Minibinder design against a Bartonella Sel1 repeat protein

A tyrosine near the N-terminus stood out in the target site, with two binder helices gathered around its ring. The target was a Sel1 domain repeat-containing protein from Bartonella australis, possibly a single domain of it, and the binder was an 87-residue minibinder.

Target sequence: MYDYGQGAAQDYPEAVKWYQLAAQQGHALAQHNLGIIHRDGLGAAQNYEAAYMWSIVSLSQQQNFRTLRLRDHVASQLSQKQIARAQKATQLCINSDYKNC

Starting binder: SEISKLSKEDQEEFERLRRALRKARSRKEPIAIVLVFIYRNRKKSAAFFKAARELLQEEYGGNPKHADLLFFIEAAVQVAEAEAAAQ

In silico complex, binder last:
Amino acid sequence: MYDYGQGAAQDYPEAVKWYQLAAQQGHALAQHNLGIIHRDGLGAAQNYEAAYMWSIVSLSQQQNFRTLRLRDHVASQLSQKQIARAQKATQLCINSDYKNC
Amino acid sequence: SEISKLSKEDQEEFERLRRALRKARSRKEPIAIVLVFIYRNRKKSAAFFKAARELLQEEYGGNPKHADLLFFIEAAVQVAEAEAAAQ
Repeated sequence: MYDYGQGAAQDYPEAVKWYQLAAQQGHALAQHNLGIIHRDGLGAAQNYEAAYMWSIVSLSQQQNFRTLRLRDHVASQLSQKQIARAQKATQLCINSDYKNC
Repeated sequence: SEISKLSKEDQEEFERLRRALRKARSRKEPIAIVLVFIYRNRKKSAAFFKAARELLQEEYGGNPKHADLLFFIEAAVQVAEAEAAAQ
């Protein structure tokens, strides 16, 4: 019998990988959600640069007030150097049709 | 409801989801629960995920603390629809 509470922790990394695949297929909501996953460290270590990058990637396809708030929140936690690095990663991700993120 | 139209096995899956969501005590816990639910059911139809969206709307609709949950399940609906269209 499966329990989504306590017994689900072993599946969290695989669930994150599924969302990453969906984001790399160009689903803007999956890109936004992957940004949330990285901001909150769900199934992987917290990574504000990745959260920033995925929020911008999502915004490049679809304007969304919640995605703008995500971007601004995570940007407030990053240095200028980290933001520049994430912006470069964002361009690479978009130019590769989300394959090289 | 859309859940009542699903198989008995799927209805039991939705009851497991509902119980876990009702036990959740922090903002991040429902997100993790829904992520794993989507993953374990990733091969299910768009109708399955539309029923899950209805459940999340019942449990959390209108609550801004959990607004992101609806985006997680909506993405799963869109992926399932795209997979069906590609077949």

The structures were modeled, so every effect on binding should be read as a prediction, not a measurement. Each candidate was made from and compared with the best design so far, called the parent. All changes were to the binder.

Candidate 1 had phenylalanine in place of Tyr39 (helix 2) and glutamate in place of Arg42 (a loop). Tyr39 had lain against target Asp11, Glu14 and Ala15, and Arg42 against target Trp18. Predicted affinity was lower, and the starting design remained the parent. Phe39 lost touch with Asp11, while Glu42 still met Trp18. Added negative charge may have suited this acidic stretch poorly, but the changes were not separated.

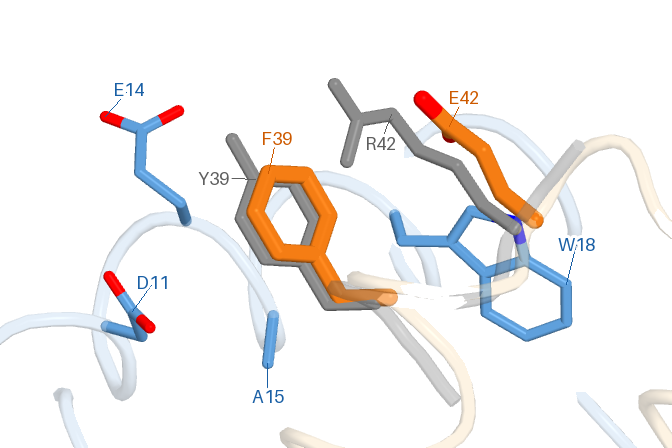
Phenylalanine in place of Tyr39 and glutamate in place of Arg42, with old side chains gray, new ones orange, and target Asp11, Glu14, Ala15 and Trp18 blue. These views use one predicted model apiece and draw its polar contacts as dashes; the text goes by what most predictions agree on, which may be fewer bonds.

Candidate 2 put leucine in place of Ala20, a helix 1 residue resting on target Tyr4. Predicted affinity was essentially unchanged, so the parent stayed. Leu20 only grazed target Asp3 and Tyr4, and binder Glu13 lost its hydrogen bond to Tyr4. The extra bulk apparently found nothing to fill.

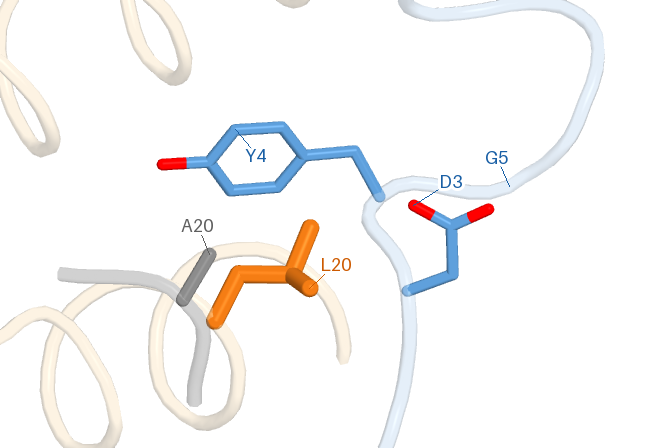
Leucine in place of Ala20, beside target Asp3, Tyr4 and Gly5.

Candidate 3 combined arginine in place of Ala32 (helix 2) with tyrosine in place of Phe71 (helix 4). Ala32 had touched target Tyr12, and Phe71 target Leu29, His32, Asn33, Asn64 and Arg66. Predicted affinity was higher, and this became the parent. Both residues kept their predecessors' contacts, and Tyr71 added a hydrogen bond to Asn64. A hydroxyl plausibly suited that polar patch, although Arg32 may also have contributed.

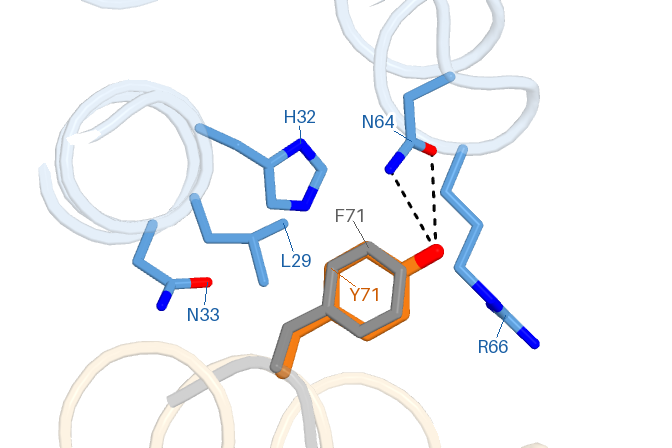
Tyrosine in place of Phe71, with target Leu29, His32, Asn33, Asn64 and Arg66.

Candidate 4 carried glycine in place of Ala75, which had sat in helix 4 against target Tyr19, Leu29 and Ala30. With predicted affinity about level, the change was dropped. Gly75 made only faint contact, but binder Gln78 gained hydrogen bonds to the target backbone at Ala28 and Leu29, perhaps offsetting the missing methyl.

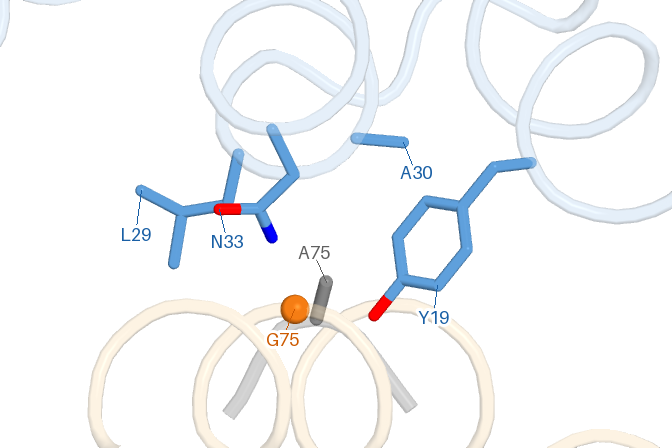
Glycine in place of Ala75, near target Tyr19, Leu29, Ala30 and Asn33.

Candidate 5 had methionine in place of Glu83, a helix 4 residue without a lasting target contact. The model gave it higher predicted affinity, making it the new parent. Met83 settled against target Trp18, Ala22 and His27. Its flexible, nonpolar side chain probably covered a surface that a charged carboxylate could not use.

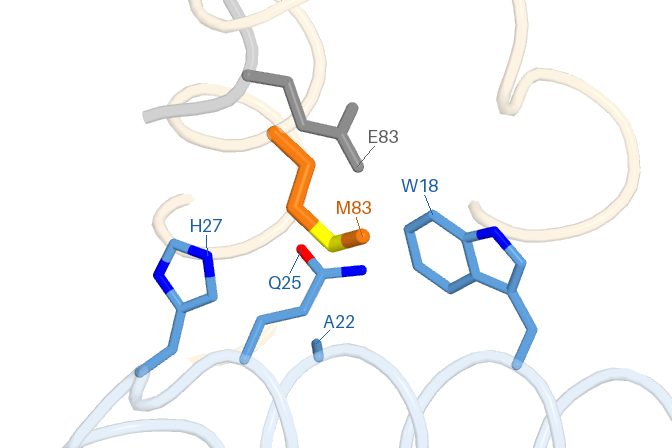
Methionine in place of Glu83, with the old binder overlaid on the new pose, by target Trp18, Ala22, Gln25 and His27.

Candidate 6 paired arginine in place of Leu17 (helix 1) with leucine in place of Ala75. Leu17 had brushed target Tyr4, and Ala75 had touched target Leu29. Predicted affinity was much lower, and the parent was retained. Arg17 found no stable partner, while Leu75 met target Tyr19, Leu29 and Ala30. The binder shifted, and its Glu13 and Arg16 left Tyr4. Crowding at position 75 was a possible cause, but Arg17 could not be excluded.

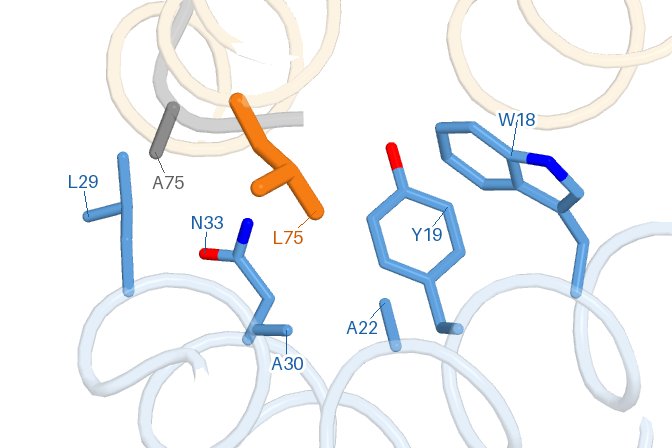
Leucine in place of Ala75, among target Trp18, Tyr19, Ala22, Leu29, Ala30 and Asn33.

Candidate 7 placed leucine in place of Phe72, in helix 4. Phe72 had covered target Asn33, Ile36 and Ile37, its backbone hydrogen-bonding to Asn33. The result was a far lower predicted affinity, so Phe72 stayed. Leu72 touched only Asn33 and lost the hydrogen bond. It was probably too short to reach the isoleucines.

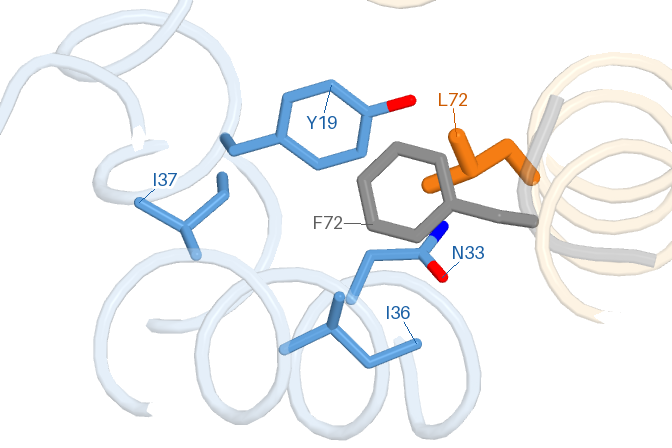
Leucine in place of Phe72, facing target Tyr19, Asn33, Ile36 and Ile37.

Candidate 8 had alanine in place of Tyr39 and glycine in place of Ala75. Tyr39 had spanned target Glu14, Ala15 and Trp18, and Ala75 had met target Leu29. Predicted affinity hardly moved, and neither change was kept. Ala39 retained only Ala15 and Gly75 made glancing contacts, while binder Arg32 gained a hydrogen bond to the backbone of target Tyr4. The ring at position 39 seemed dispensable, which hinted that Glu42 had been the greater liability in candidate 1.

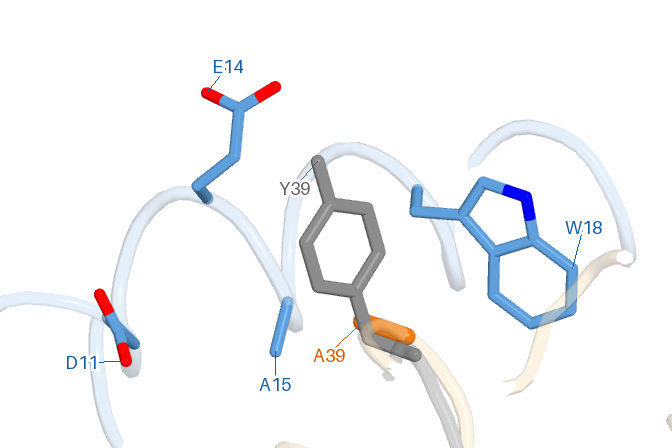
Alanine in place of Tyr39, opposite target Asp11, Glu14, Ala15 and Trp18.

Candidate 9 introduced glutamate in place of Val79, a helix 4 residue nestled among target Tyr19, His27, Leu29 and Ala30. Predicted affinity came out far lower, and the change was discarded. Glu79 just skimmed His27, and the salt bridge from binder Asp68 to target Arg66 disappeared. This largely nonpolar hollow probably could not accommodate a charge.

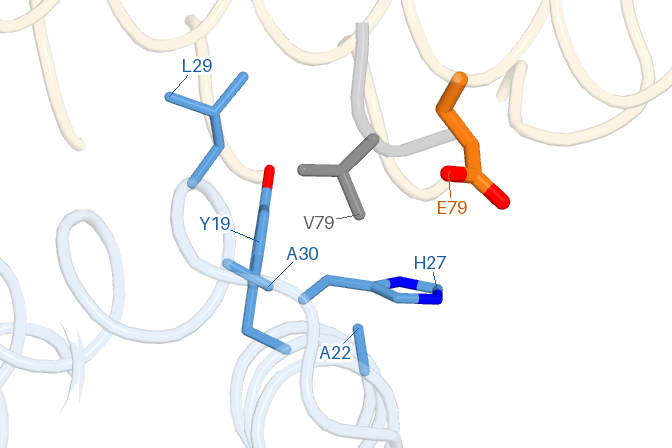
Glutamate in place of Val79, with target Tyr19, Ala22, His27, Leu29 and Ala30.

Candidate 10 had aspartate in place of Arg16, which had leaned from helix 1 onto target Met1 and Tyr4. The charge reversal left predicted affinity much the same and was not adopted. Asp16 kept both contacts and hydrogen-bonded to the backbone of target Tyr2, but binder Arg40 lost its salt bridge to target Asp11. Gain and loss may have canceled.

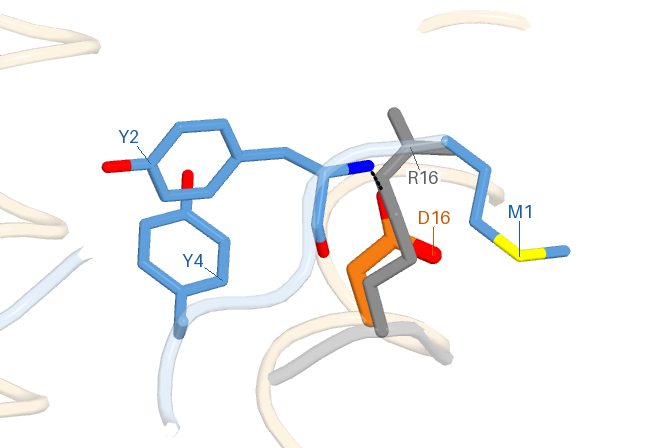
Aspartate in place of Arg16, next to target Met1, Tyr2 and Tyr4.

Candidate 11 put leucine in place of Arg40, in helix 2. Besides its salt bridge to target Asp11, Arg40 had lain along target Tyr2 and Tyr4 and hydrogen-bonded to the backbone of target Gly7. Predicted affinity was sharply lower, leaving the parent in place. Leu40 kept only Tyr2, presumably because it lacked arginine's reach, charge and hydrogen-bond donors.

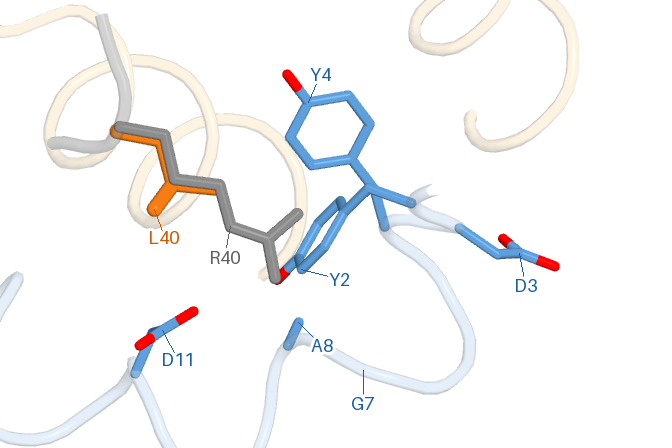
Leucine in place of Arg40, with target Tyr2, Asp3, Tyr4, Gly7, Ala8 and Asp11.

Candidate 12 carried isoleucine in place of both Arg42 and Tyr71. Arg42 had touched target Trp18, while Tyr71 had rested on target His32 and Arg66 and hydrogen-bonded to target Asn64. The pair gave much lower predicted affinity and was set aside. Ile42 still met Trp18, but Ile71 reached only Arg66. Losing the ring and hydroxyl was a likely cause, though Ile42 may have shared the blame.

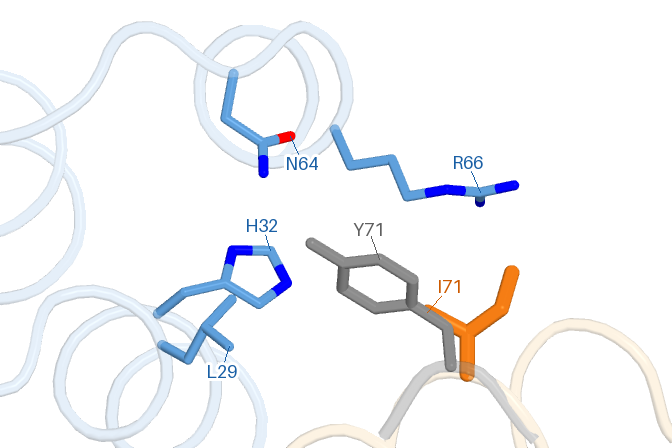
Isoleucine in place of Tyr71, near target Leu29, His32, Asn64 and Arg66.

Candidate 13 had lysine in place of Arg19 (helix 1) and valine in place of Ala76 (helix 4). Arg19 had made no persistent contact, and Ala76 had touched target Tyr19. No clear difference in predicted affinity emerged, and the parent stood. Lys19 stayed clear of the target and Val76 still met Tyr19, so these conservative changes apparently offered little new.

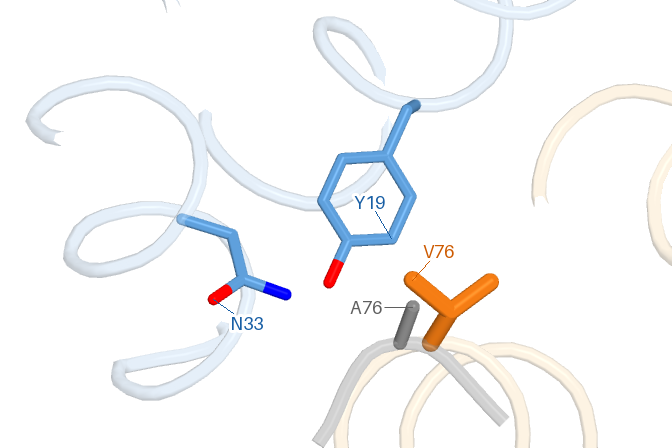
Valine in place of Ala76, beside target Tyr19 and Asn33.

Candidate 14 joined asparagine in place of Asp68 (helix 4) with leucine in place of Phe72. Asp68 had formed a salt bridge with target Arg66, and Phe72 had covered target Asn33, Ile36 and Ile37. Predicted affinity was far lower, and neither change went forward. Asn68 traded the salt bridge for a hydrogen bond to target His32 and contact with Ile36. Leu72 met target Tyr19 and Asn33 but missed the isoleucines. Since Leu72 alone had been very costly, the effect of Asn68 remained unclear.

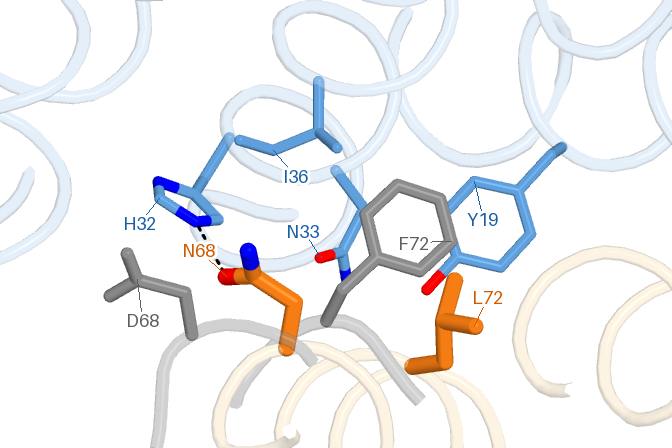
Leucine in place of Phe72 and asparagine in place of Asp68, with the old binder overlaid on the new pose, by target Tyr19, His32, Asn33 and Ile36.

Candidate 15 had glutamine in place of Arg16 and threonine in place of Ala67 (helix 4). Arg16 had touched target Met1 and Tyr4, and Ala67 had grazed target Arg66. Predicted affinity held steady, and the parent was kept. Both new residues repeated the old contacts, again suggesting that position 16 needed no particular charge.

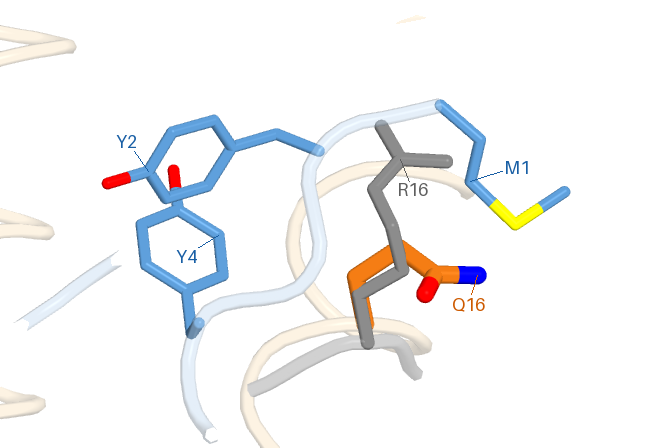
Glutamine in place of Arg16, with target Met1, Tyr2 and Tyr4.

Candidate 16 carried threonine in place of Ala82, a helix 4 residue in slight contact with target His27. Similar predicted affinity meant no new parent. Thr82 sat more firmly on His27, but this peripheral contact seemed to add little.

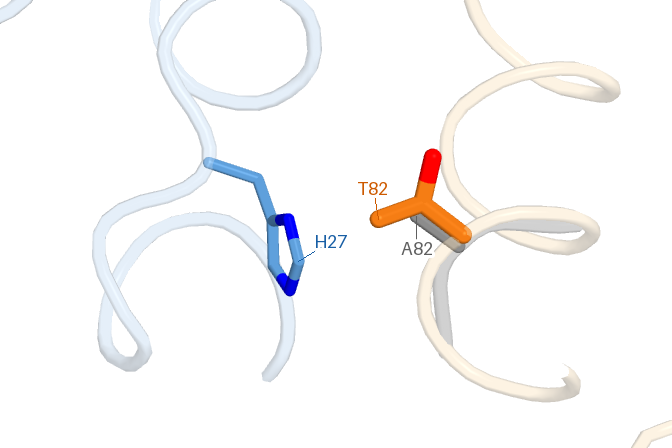
Threonine in place of Ala82, against target His27.

Candidate 17 combined leucine in place of Arg40 with methionine in place of Arg42. Arg40 had engaged target Tyr2, Tyr4, Gly7 and Asp11, and Arg42 target Trp18. Predicted affinity was much lower, and both changes were dropped. Leu40 again touched only Tyr2, while Met42 stayed on Trp18. Given candidate 11, losing Arg40 was probably explanation enough.

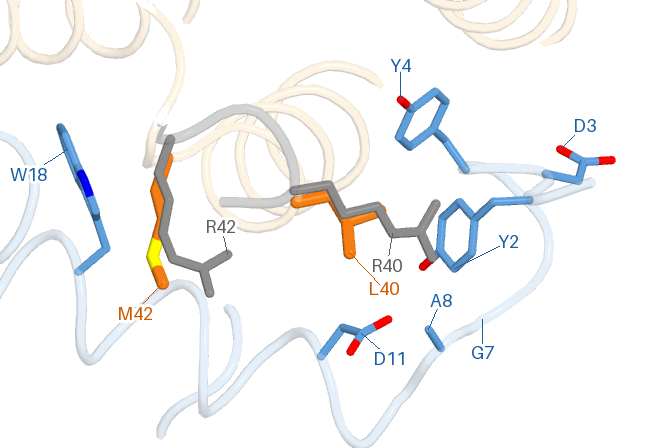
Leucine in place of Arg40 and methionine in place of Arg42, with target Tyr2, Asp3, Tyr4, Gly7, Ala8, Asp11 and Trp18.

The best design overall was candidate 5, which carried Arg32, Tyr71 and Met83. Its predicted affinity was far higher than the starting binder's, and its interface was modeled with confidence.

Final binder: SEISKLSKEDQEEFERLRRALRKARSRKEPIRIVLVFIYRNRKKSAAFFKAARELLQEEYGGNPKHADLLYFIEAAVQVAEAMAAAQ

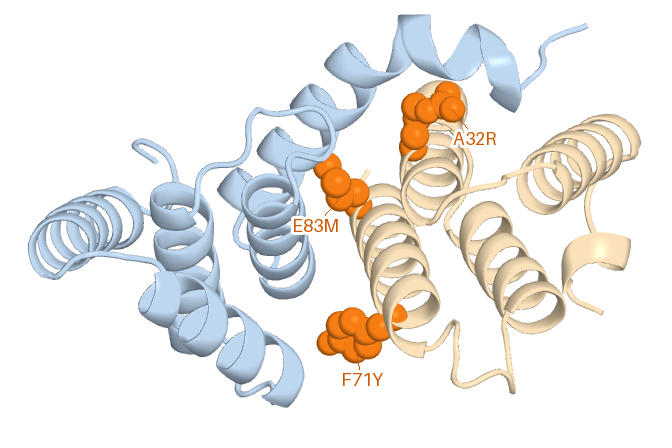
The final complex, with the target pale blue, the binder pale orange, and side chains that differ from the start as orange spheres.

The predictions favored a binder anchored by helices 2 and 4. Position 40 called for arginine, reaching target Tyr4, Gly7 and Asp11. Position 72 needed a large aromatic ring over target Ile36 and Ile37, position 79 a compact nonpolar side chain between target Tyr19 and Leu29, and position 83 a flexible hydrophobic one against target Trp18. Tyrosine at 71, bonded to target Asn64, was favored together with arginine at 32. Binder Glu13, Ile33, Val36, Phe37 and Asn41 surrounded target Tyr4 but were never varied.

Binder positions 16, 20, 39, 67, 76 and 82 tolerated changes without predicted gain. The clearest things to avoid were leucine at 40 or 72 and negative charge at 79. Bulk at 75, isoleucine at 71 and replacement of Arg42 also looked unfavorable, though each was seen only alongside another change.